# Designing a minibinder for a Nocardioides zinc ribbon protein

The target was a zinc ribbon domain-containing protein from Nocardioides.

Target sequence: MTDREVWAEAAYKILGGVAGNYHAVVEYSQLGDEIQALSGVTTTRPVRSWIGSTLELVADRCVTEGIPPLTALVVRKDTGMVGETYDVVLTAIGADLIPDVMQREKHAAQSRLQCYQWANAEGLPPDGGRAALAPRLAASTARHAKLNPAPAKVCPKCNMALLPTGVCDSCY

Starting minibinder: QRTLLEELGPTDEELIVFAFYLEEEYGVNFDGRTSAEIIELLRRRLRAPNISPEFRRIARDFFSRFRQ

This is the structural model for those sequences.
């Protein structure tokens, strides 16, 4: 087996474990470290130089086995969203690439929900749960939103508080 | 005097996460806009000198906690 194949086997096992916890995700660098620790096959190469090709094999395996794309569980540390590496999922299922960052994260969030449902994840609600965008950080910020009430005046088209006068500069 | 945009210094990706937060928690509607359009809209809002006190607080609190 190649290093890539050994790493993909480890990634598959690690991501299967992540899927077992509702809204759990793993960061690219953390996954790279865990892959090397689990497999015993290490490299001095930066994770970004090998993680994408490794995750391509995971995405292909998920298609072959008819399970949801475990690759959607891997997110960037800085945003909590999937990176361009999510393209391996789209390619594996024969879909068009999604260059728009928000649309790509929305697609990935639905894929993650499917993973949690497939794994019967701990904490998954009986109704099947809901997709969550940037899930690691959304729960922290949702509590904060309760402490910060919405502005009294919002634009009826965009529902945003804009200016004290109520004039919406984004709709002009 | 320093704008809120200059104070916070957000990246494009941070602004997208902020957009998700605004949609999910405040019902902001970005339908029909690309990520690039949303980034520019949010930068324009954060640059404005007369932002509502509520939006200013929401933005400051979001980026403070998001970056922890």
């Amino acid at each position: 087996m190649t290093d890539r194949e050994v790493w993909a086997e480890a990634a598959y096992k690690i991501l299967g474990g992540v899927a077992g916890n509702y809204h759990a995700v793993v960061e690219y660098s953390q996954l790279g470290d865990e892959i090397q620790a689990l497999s015993g096959v290490t490299t001095t190469r930066p994770v970004r130089s090998w993680i994408g090709s490794t995750l391509e094999l995971v995405a292909d395996r998920c298609v072959t086995e008819g399970i949801p794309p475990l690759t959607a569980l891997v997110v960037r540390k800085d945003t909590g969203m999937v990176g361009e590496t999510y393209d391996v999922v789209l390619t594996a299922i024969g879909a068009d690439l999604i260059p728009d960052v928000m649309q790509r994260e929305k697609h990935a969030a639905q894929s993650r929900l499917q993973c949690y449902q497939w794994a019967n994840a701990e904490g998954l609600p009986p109704d099947g749960g809901r997709a969550a965008l940037a899930p690691r950080l959304a729960a922290s910020t949702a509590r904060h939103a309760k402490l910060n009430p919405a502005p009294a005046k919002v634009c009826p088209k965009c529902n945003m508080a804009l200016l004290p006068t109520g004039v919406c500069d984004s709709c002009y | 005097q320093r704008t809120l945009l200059e104070e916070l210094g957000p990246t494009d990706e941070e602004l997208i996460v902020f957009a998700f937060y605004l949609e999910e928690e405040y019902g902001v509607n970005f339908d029909g806009r690309t990520s690039a359009e949303i980034i520019e809209l949010l930068r324009r809002r954060l640059r404005a000198p007369n932002i509502s006190p509520e939006f200013r607080r929401i933005a400051r609190d979001f980026f403070s906690r998001f970056r922890q």

Every structure and effect described here was predicted, and none of it rests on binding measurements.

## The second helix and its neighbors

Round 1 made the change Y21H in the binder's second helix, where the tyrosine had rested against target T141. The variant ranked about level with the starting design, which remained the current lead. The histidine found no lasting partner, suggesting that the tyrosine's contact added little in this pose.

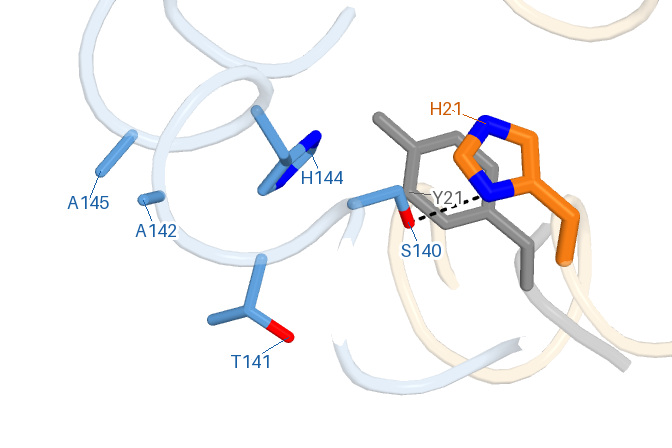
Y21H near target T141, H144 and A145, with the old side chain in gray, the new one in orange and target residues in blue. Here and below, any dashes link polar atoms that lie close in one sampled model; the text counts only contacts that most of the models share.

Round 2 tried E25N/D61R. Binder E25 had touched target A145, while D61, in the fourth helix, had packed against and hydrogen-bonded to target H144. The pair was computed to be neutral and was not kept. N25 only grazed target T141 and H144, and R61 held no steady contact, so the hydrogen bond appeared dispensable.

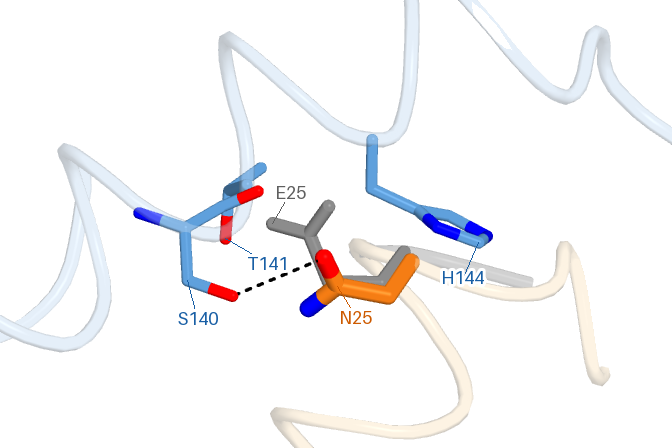
E25N beside target S140, T141 and H144, with the old binder laid onto the new pose.

In round 3, R45I replaced a third-helix arginine that lay against target M160 and L162, formed a salt bridge with D169 and hydrogen-bonded to S170. Predicted affinity hardly moved, and the current lead stayed. The binder shifted, bringing I45 against target L163 and its own V28 against target A161. New nonpolar packing may have offset the lost polar bonds.

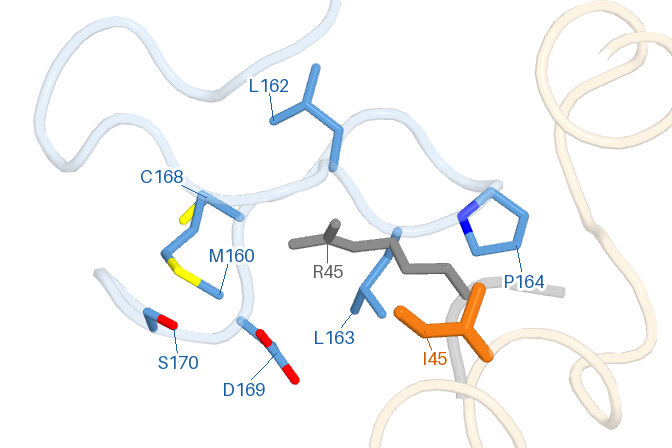
R45I among target M160, L162, L163, D169 and S170.

Round 4 combined E25Y/R57H, changing the glutamate next to target A145 and an arginine that touched and hydrogen-bonded to target N148. It ranked about the same and was set aside. Y25 spread across target T141, A142 and A145, binder R44 reached target Y172, and H57 had no regular partner. The gains and losses may have canceled, or each may have been small.

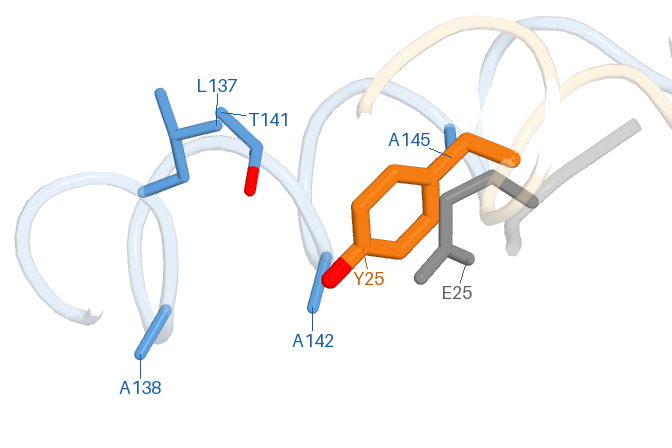
E25Y with target T141, A142 and A145.

## Around target M102 and the flanking contacts

Round 5 introduced S35N at the start of the binder's third helix. The serine had hydrogen-bonded to target D100 through both backbone and side chain, and also to the backbone of target V101 and M102. The change was predicted to destabilize the complex severely and was dropped. No reliable pose emerged. Serine's short hydroxyl group lets two backbones approach closely, and the longer amide probably could not reproduce that geometry.

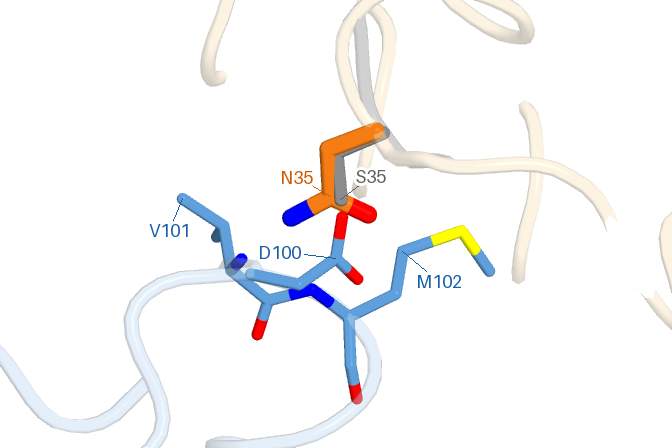
S35N laid onto the earlier design's pose, beside target D100, V101 and M102.

Round 6 tested T34N/D61L, pairing a loop threonine that brushed target D100 with the aspartate bonded to target H144. The computed effect was negligible, leaving the current lead in place. N34 still skimmed target D100, and L61 just reached target N148. As in round 2, the design seemed to manage without the aspartate's hydrogen bond.

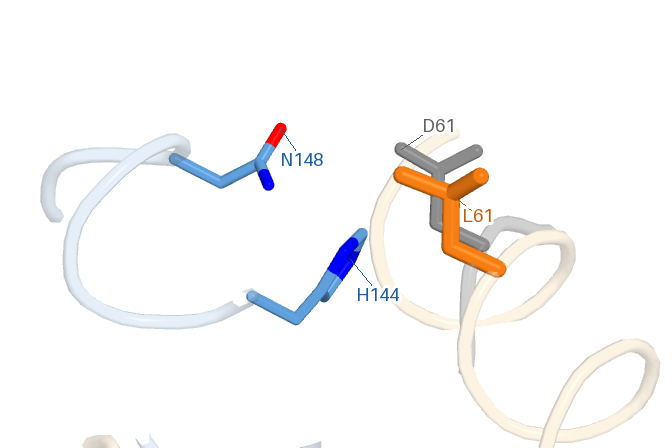
D61L near target H144 and N148.

Round 7 made F20E/E23F in the second helix. Binder F20 had nestled among target M81, M102, E105, K106 and L133, whereas E23 had only glancing contact with M102 and K106. The variant ranked far lower and was discarded, with no dependable pose. Putting a carboxylate into a largely greasy patch beside target E105 was a plausible cause, although the two changes were not tested separately.

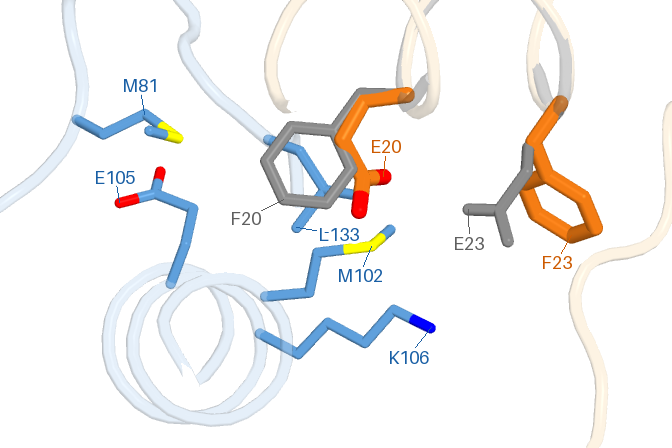
F20E/E23F laid onto the earlier design's pose, with target M81, M102, E105, K106 and L133.

In round 8, G27L added a side chain to a binder loop whose backbone had hydrogen-bonded to target N159 at that glycine. Affinity was expected to stay much the same, and the glycine was retained. The pose shifted, and L27 made no consistent contact. That movement may have made room for the leucine.

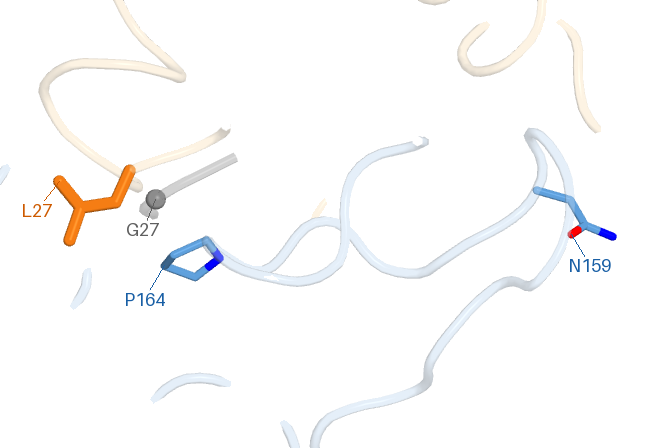
G27L with target N159 and P164.

Round 9 tried F20L/F66S, replacing the ring in the target's M81 and M102 patch and another that leaned on target T79 and L137. The ranking was essentially unchanged, and neither change was carried forward. In an adjusted pose, L20 still packed against target M102 and L133, while S66 had no steady partner. Set beside round 7, this suggested that position 20 needed hydrophobic character more than an aromatic ring.

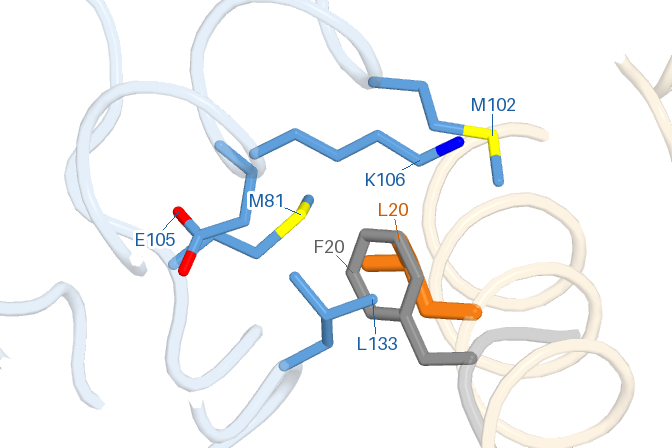
F20L among target M81, M102, E105, K106 and L133.

Round 10 put S35R in place of the serine bonded to target D100, V101 and M102. It was computed to be strongly unfavorable and was not adopted. The binder could not be placed with confidence. Arginine can pair with aspartate in principle, but it was probably too long for such a close junction.

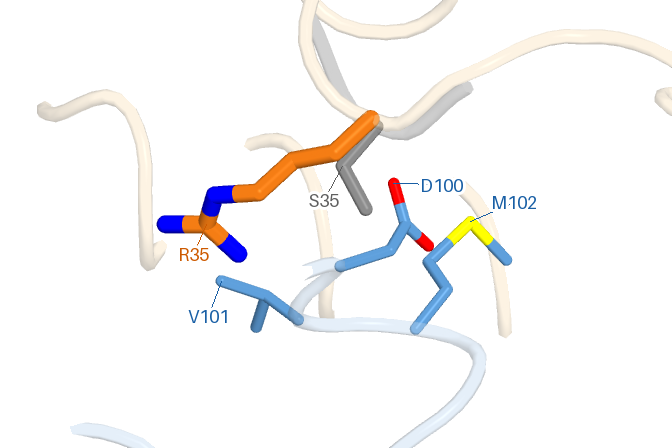
S35R laid onto the earlier design's pose, next to target D100, V101 and M102.

Round 11 tried S35H at the same hydrogen-bonding serine. It was expected to reduce affinity sharply, so serine stayed. Again there was no trustworthy pose. Asparagine, arginine and histidine can all form hydrogen bonds, which implied that size and geometry mattered here beyond polarity alone.

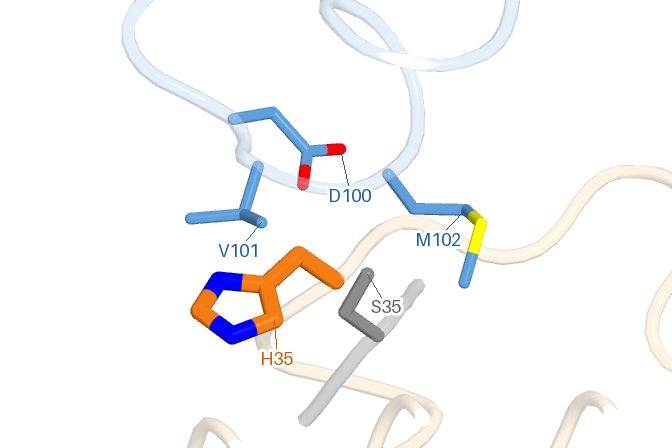
S35H with target D100, V101 and M102.

Round 12 made I38V, about one helical turn beyond binder S35, where the isoleucine had been in marginal contact with target M102. The variant ranked far higher and became the current lead. The pose shifted, V38 packed against the methionine, and binder E24 gained a hydrogen bond to the backbone of target L133. Valine keeps isoleucine's branched shape with one carbon fewer, and that trim may have let the surfaces settle together.

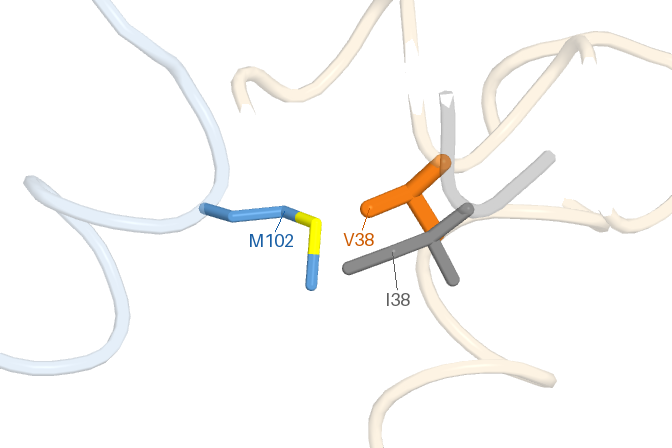
I38V beside target M102.

Round 13 followed with V38F, exchanging the valine that now sat against target M102. The change was predicted to destabilize the complex greatly, and valine was kept. No convincing pose was found. All three residues tried here were hydrophobic and the smallest fared best, pointing to limited space.

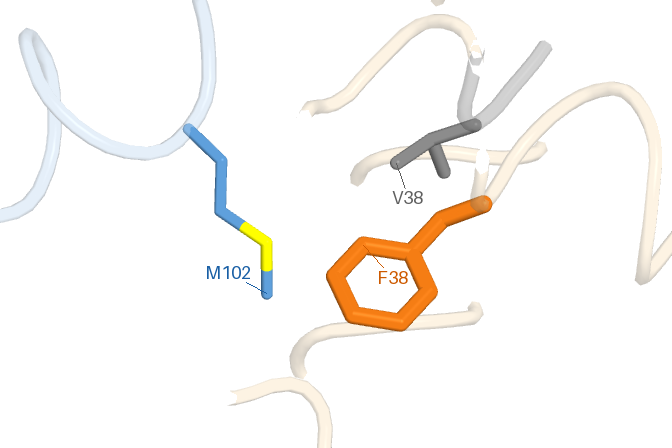
V38F beside target M102.

## Facing the target's C-terminal loops

Round 14 applied G27L to the current lead carrying V38, in which the glycine lightly touched target V154. It ranked far lower and was dropped, yielding no reliable pose. The contacts did not explain the contrast with round 8. Perhaps the new pose left less room for a side chain or relied more on glycine's flexible backbone.

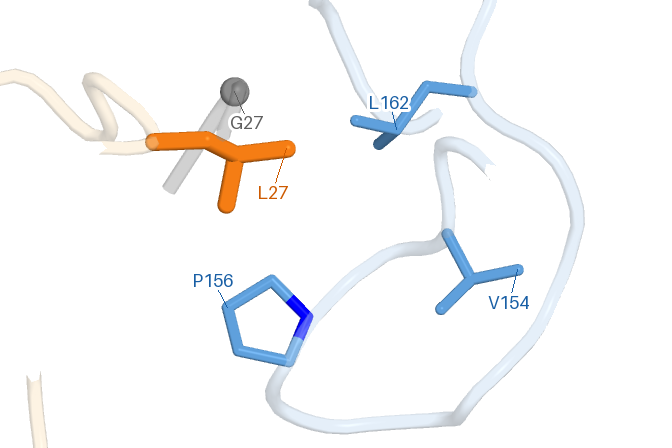
G27L near target V154, P156 and L162.

Round 15 revisited R45I, with the arginine now touching and hydrogen-bonding to target S170. It was computed to be roughly neutral and was not kept. I45 grazed target M160 and D169, while binder L41 gained packing against M160. As in round 3, nearby hydrophobic contact may have compensated for the arginine.

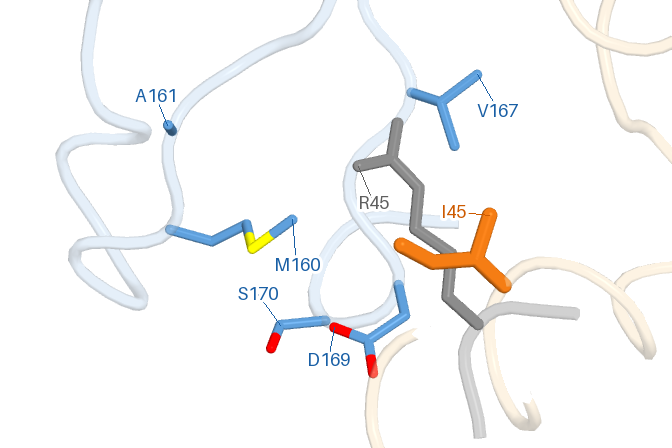
R45I with target M160, D169 and S170.

## The target's T79 loop and T141 helix

Round 16 introduced E13G in the second helix. The glutamate had formed a salt bridge with target R76 and touched T79, but it also lay near the negative charge of target D78. The change was expected to enhance affinity and joined the current lead. In a shifted pose, G13 only brushed target T79 and M81, and binder V17 gained packing against M81. Relief of charge repulsion and a closer fit may have outweighed the lost salt bridge.

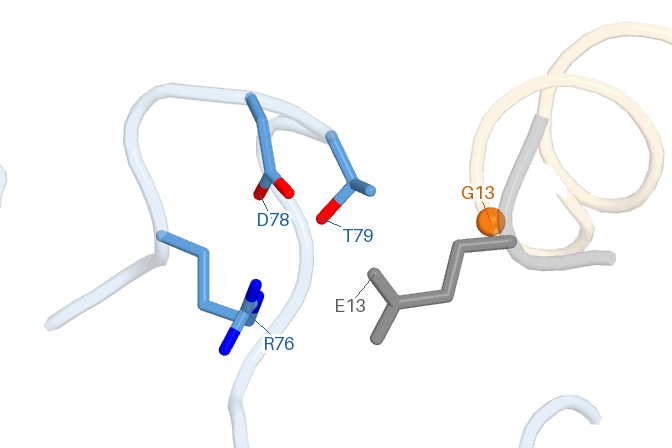
E13G near target R76, D78 and T79.

Round 17 combined Y21H/R65I, whose original side chains had rested on target T141 and H144, respectively. The pair was predicted to stabilize the complex, and both changes entered the current lead. H21 stayed on target T141, and I65 covered S140, T141 and H144. As the pose moved, binder E25 traded target T141 for A142, binder Y26 met target A145, and binder F62 met target T141.

Broader packing along this target helix was the likely benefit. Y21H alone had been neutral in round 1, but in a different background, so neither change could take sole credit.

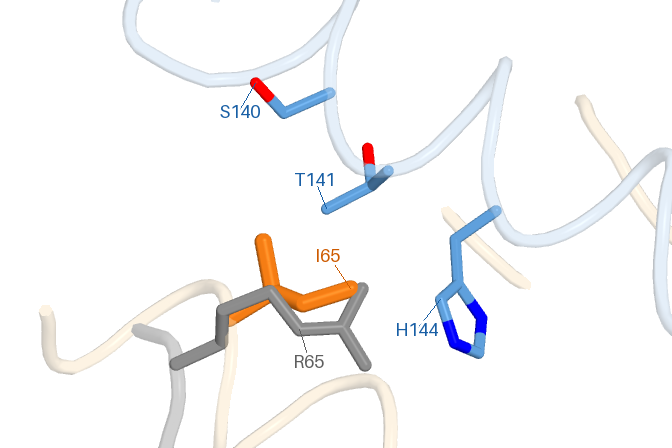
R65I with target S140, T141 and H144.

Round 18 tested V17D at a valine tucked against target T79, M81 and A134. It was computed to be highly unfavorable, and the current lead stood. The variant had no credible pose. Burying a charge against this mostly nonpolar surface would probably strip away its water with little in return.

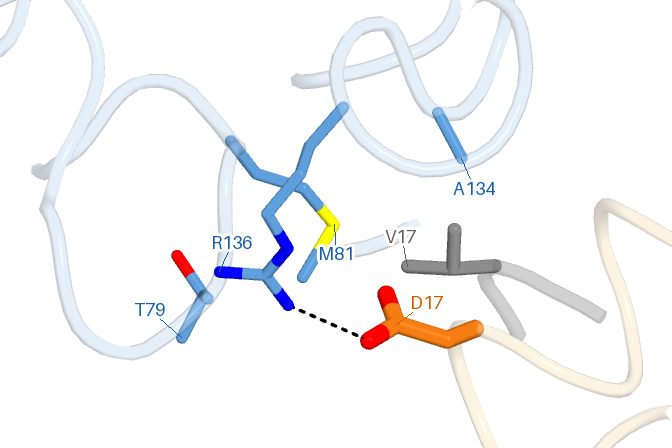
V17D among target T79, M81, A134 and R136.

## The interface as a whole

The best design came from round 17. It carried E13G/Y21H/I38V/R65I and ranked far higher than the start.

Its sequence: QRTLLEELGPTDGELIVFAFHLEEEYGVNFDGRTSAEVIELLRRRLRAPNISPEFRRIARDFFSIFRQ

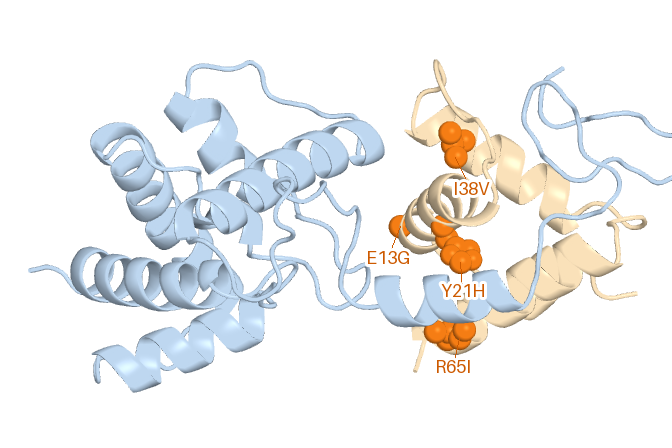
The whole final complex, with the target in pale blue, the binder in pale orange and side chains that differ from the start as orange spheres.

The predictions favored a snug hydrophobic core around target M81 and M102, supplied in the confidently modelled final complex by binder I16, V17, F20 and V38. Valine suited position 38 far better than isoleucine or phenylalanine, and leucine appeared tolerable at 20. Next to that core, they favored serine at binder position 35, hydrogen-bonded to target D100 and the adjoining backbone.

Along the target helix from S140 to A145, the preferred design packed broadly through H21, E25, Y26, D61, F62 and I65. Binder residues 27 to 29, L41, R45 and F55 met the target's loops around M160 and S170. Glycine was the safer choice at 27, while the polar bonds of binder R45, R57 and D61 seemed replaceable.

The predictions argued against larger side chains at binder positions 35 and 38, an acid at 17 and probably at 20, and a glutamate at 13 near target D78, where glycine ranked higher. Overall, they favored small side chains where the two proteins came closest, with nonpolar ones covering the target's methionine patch.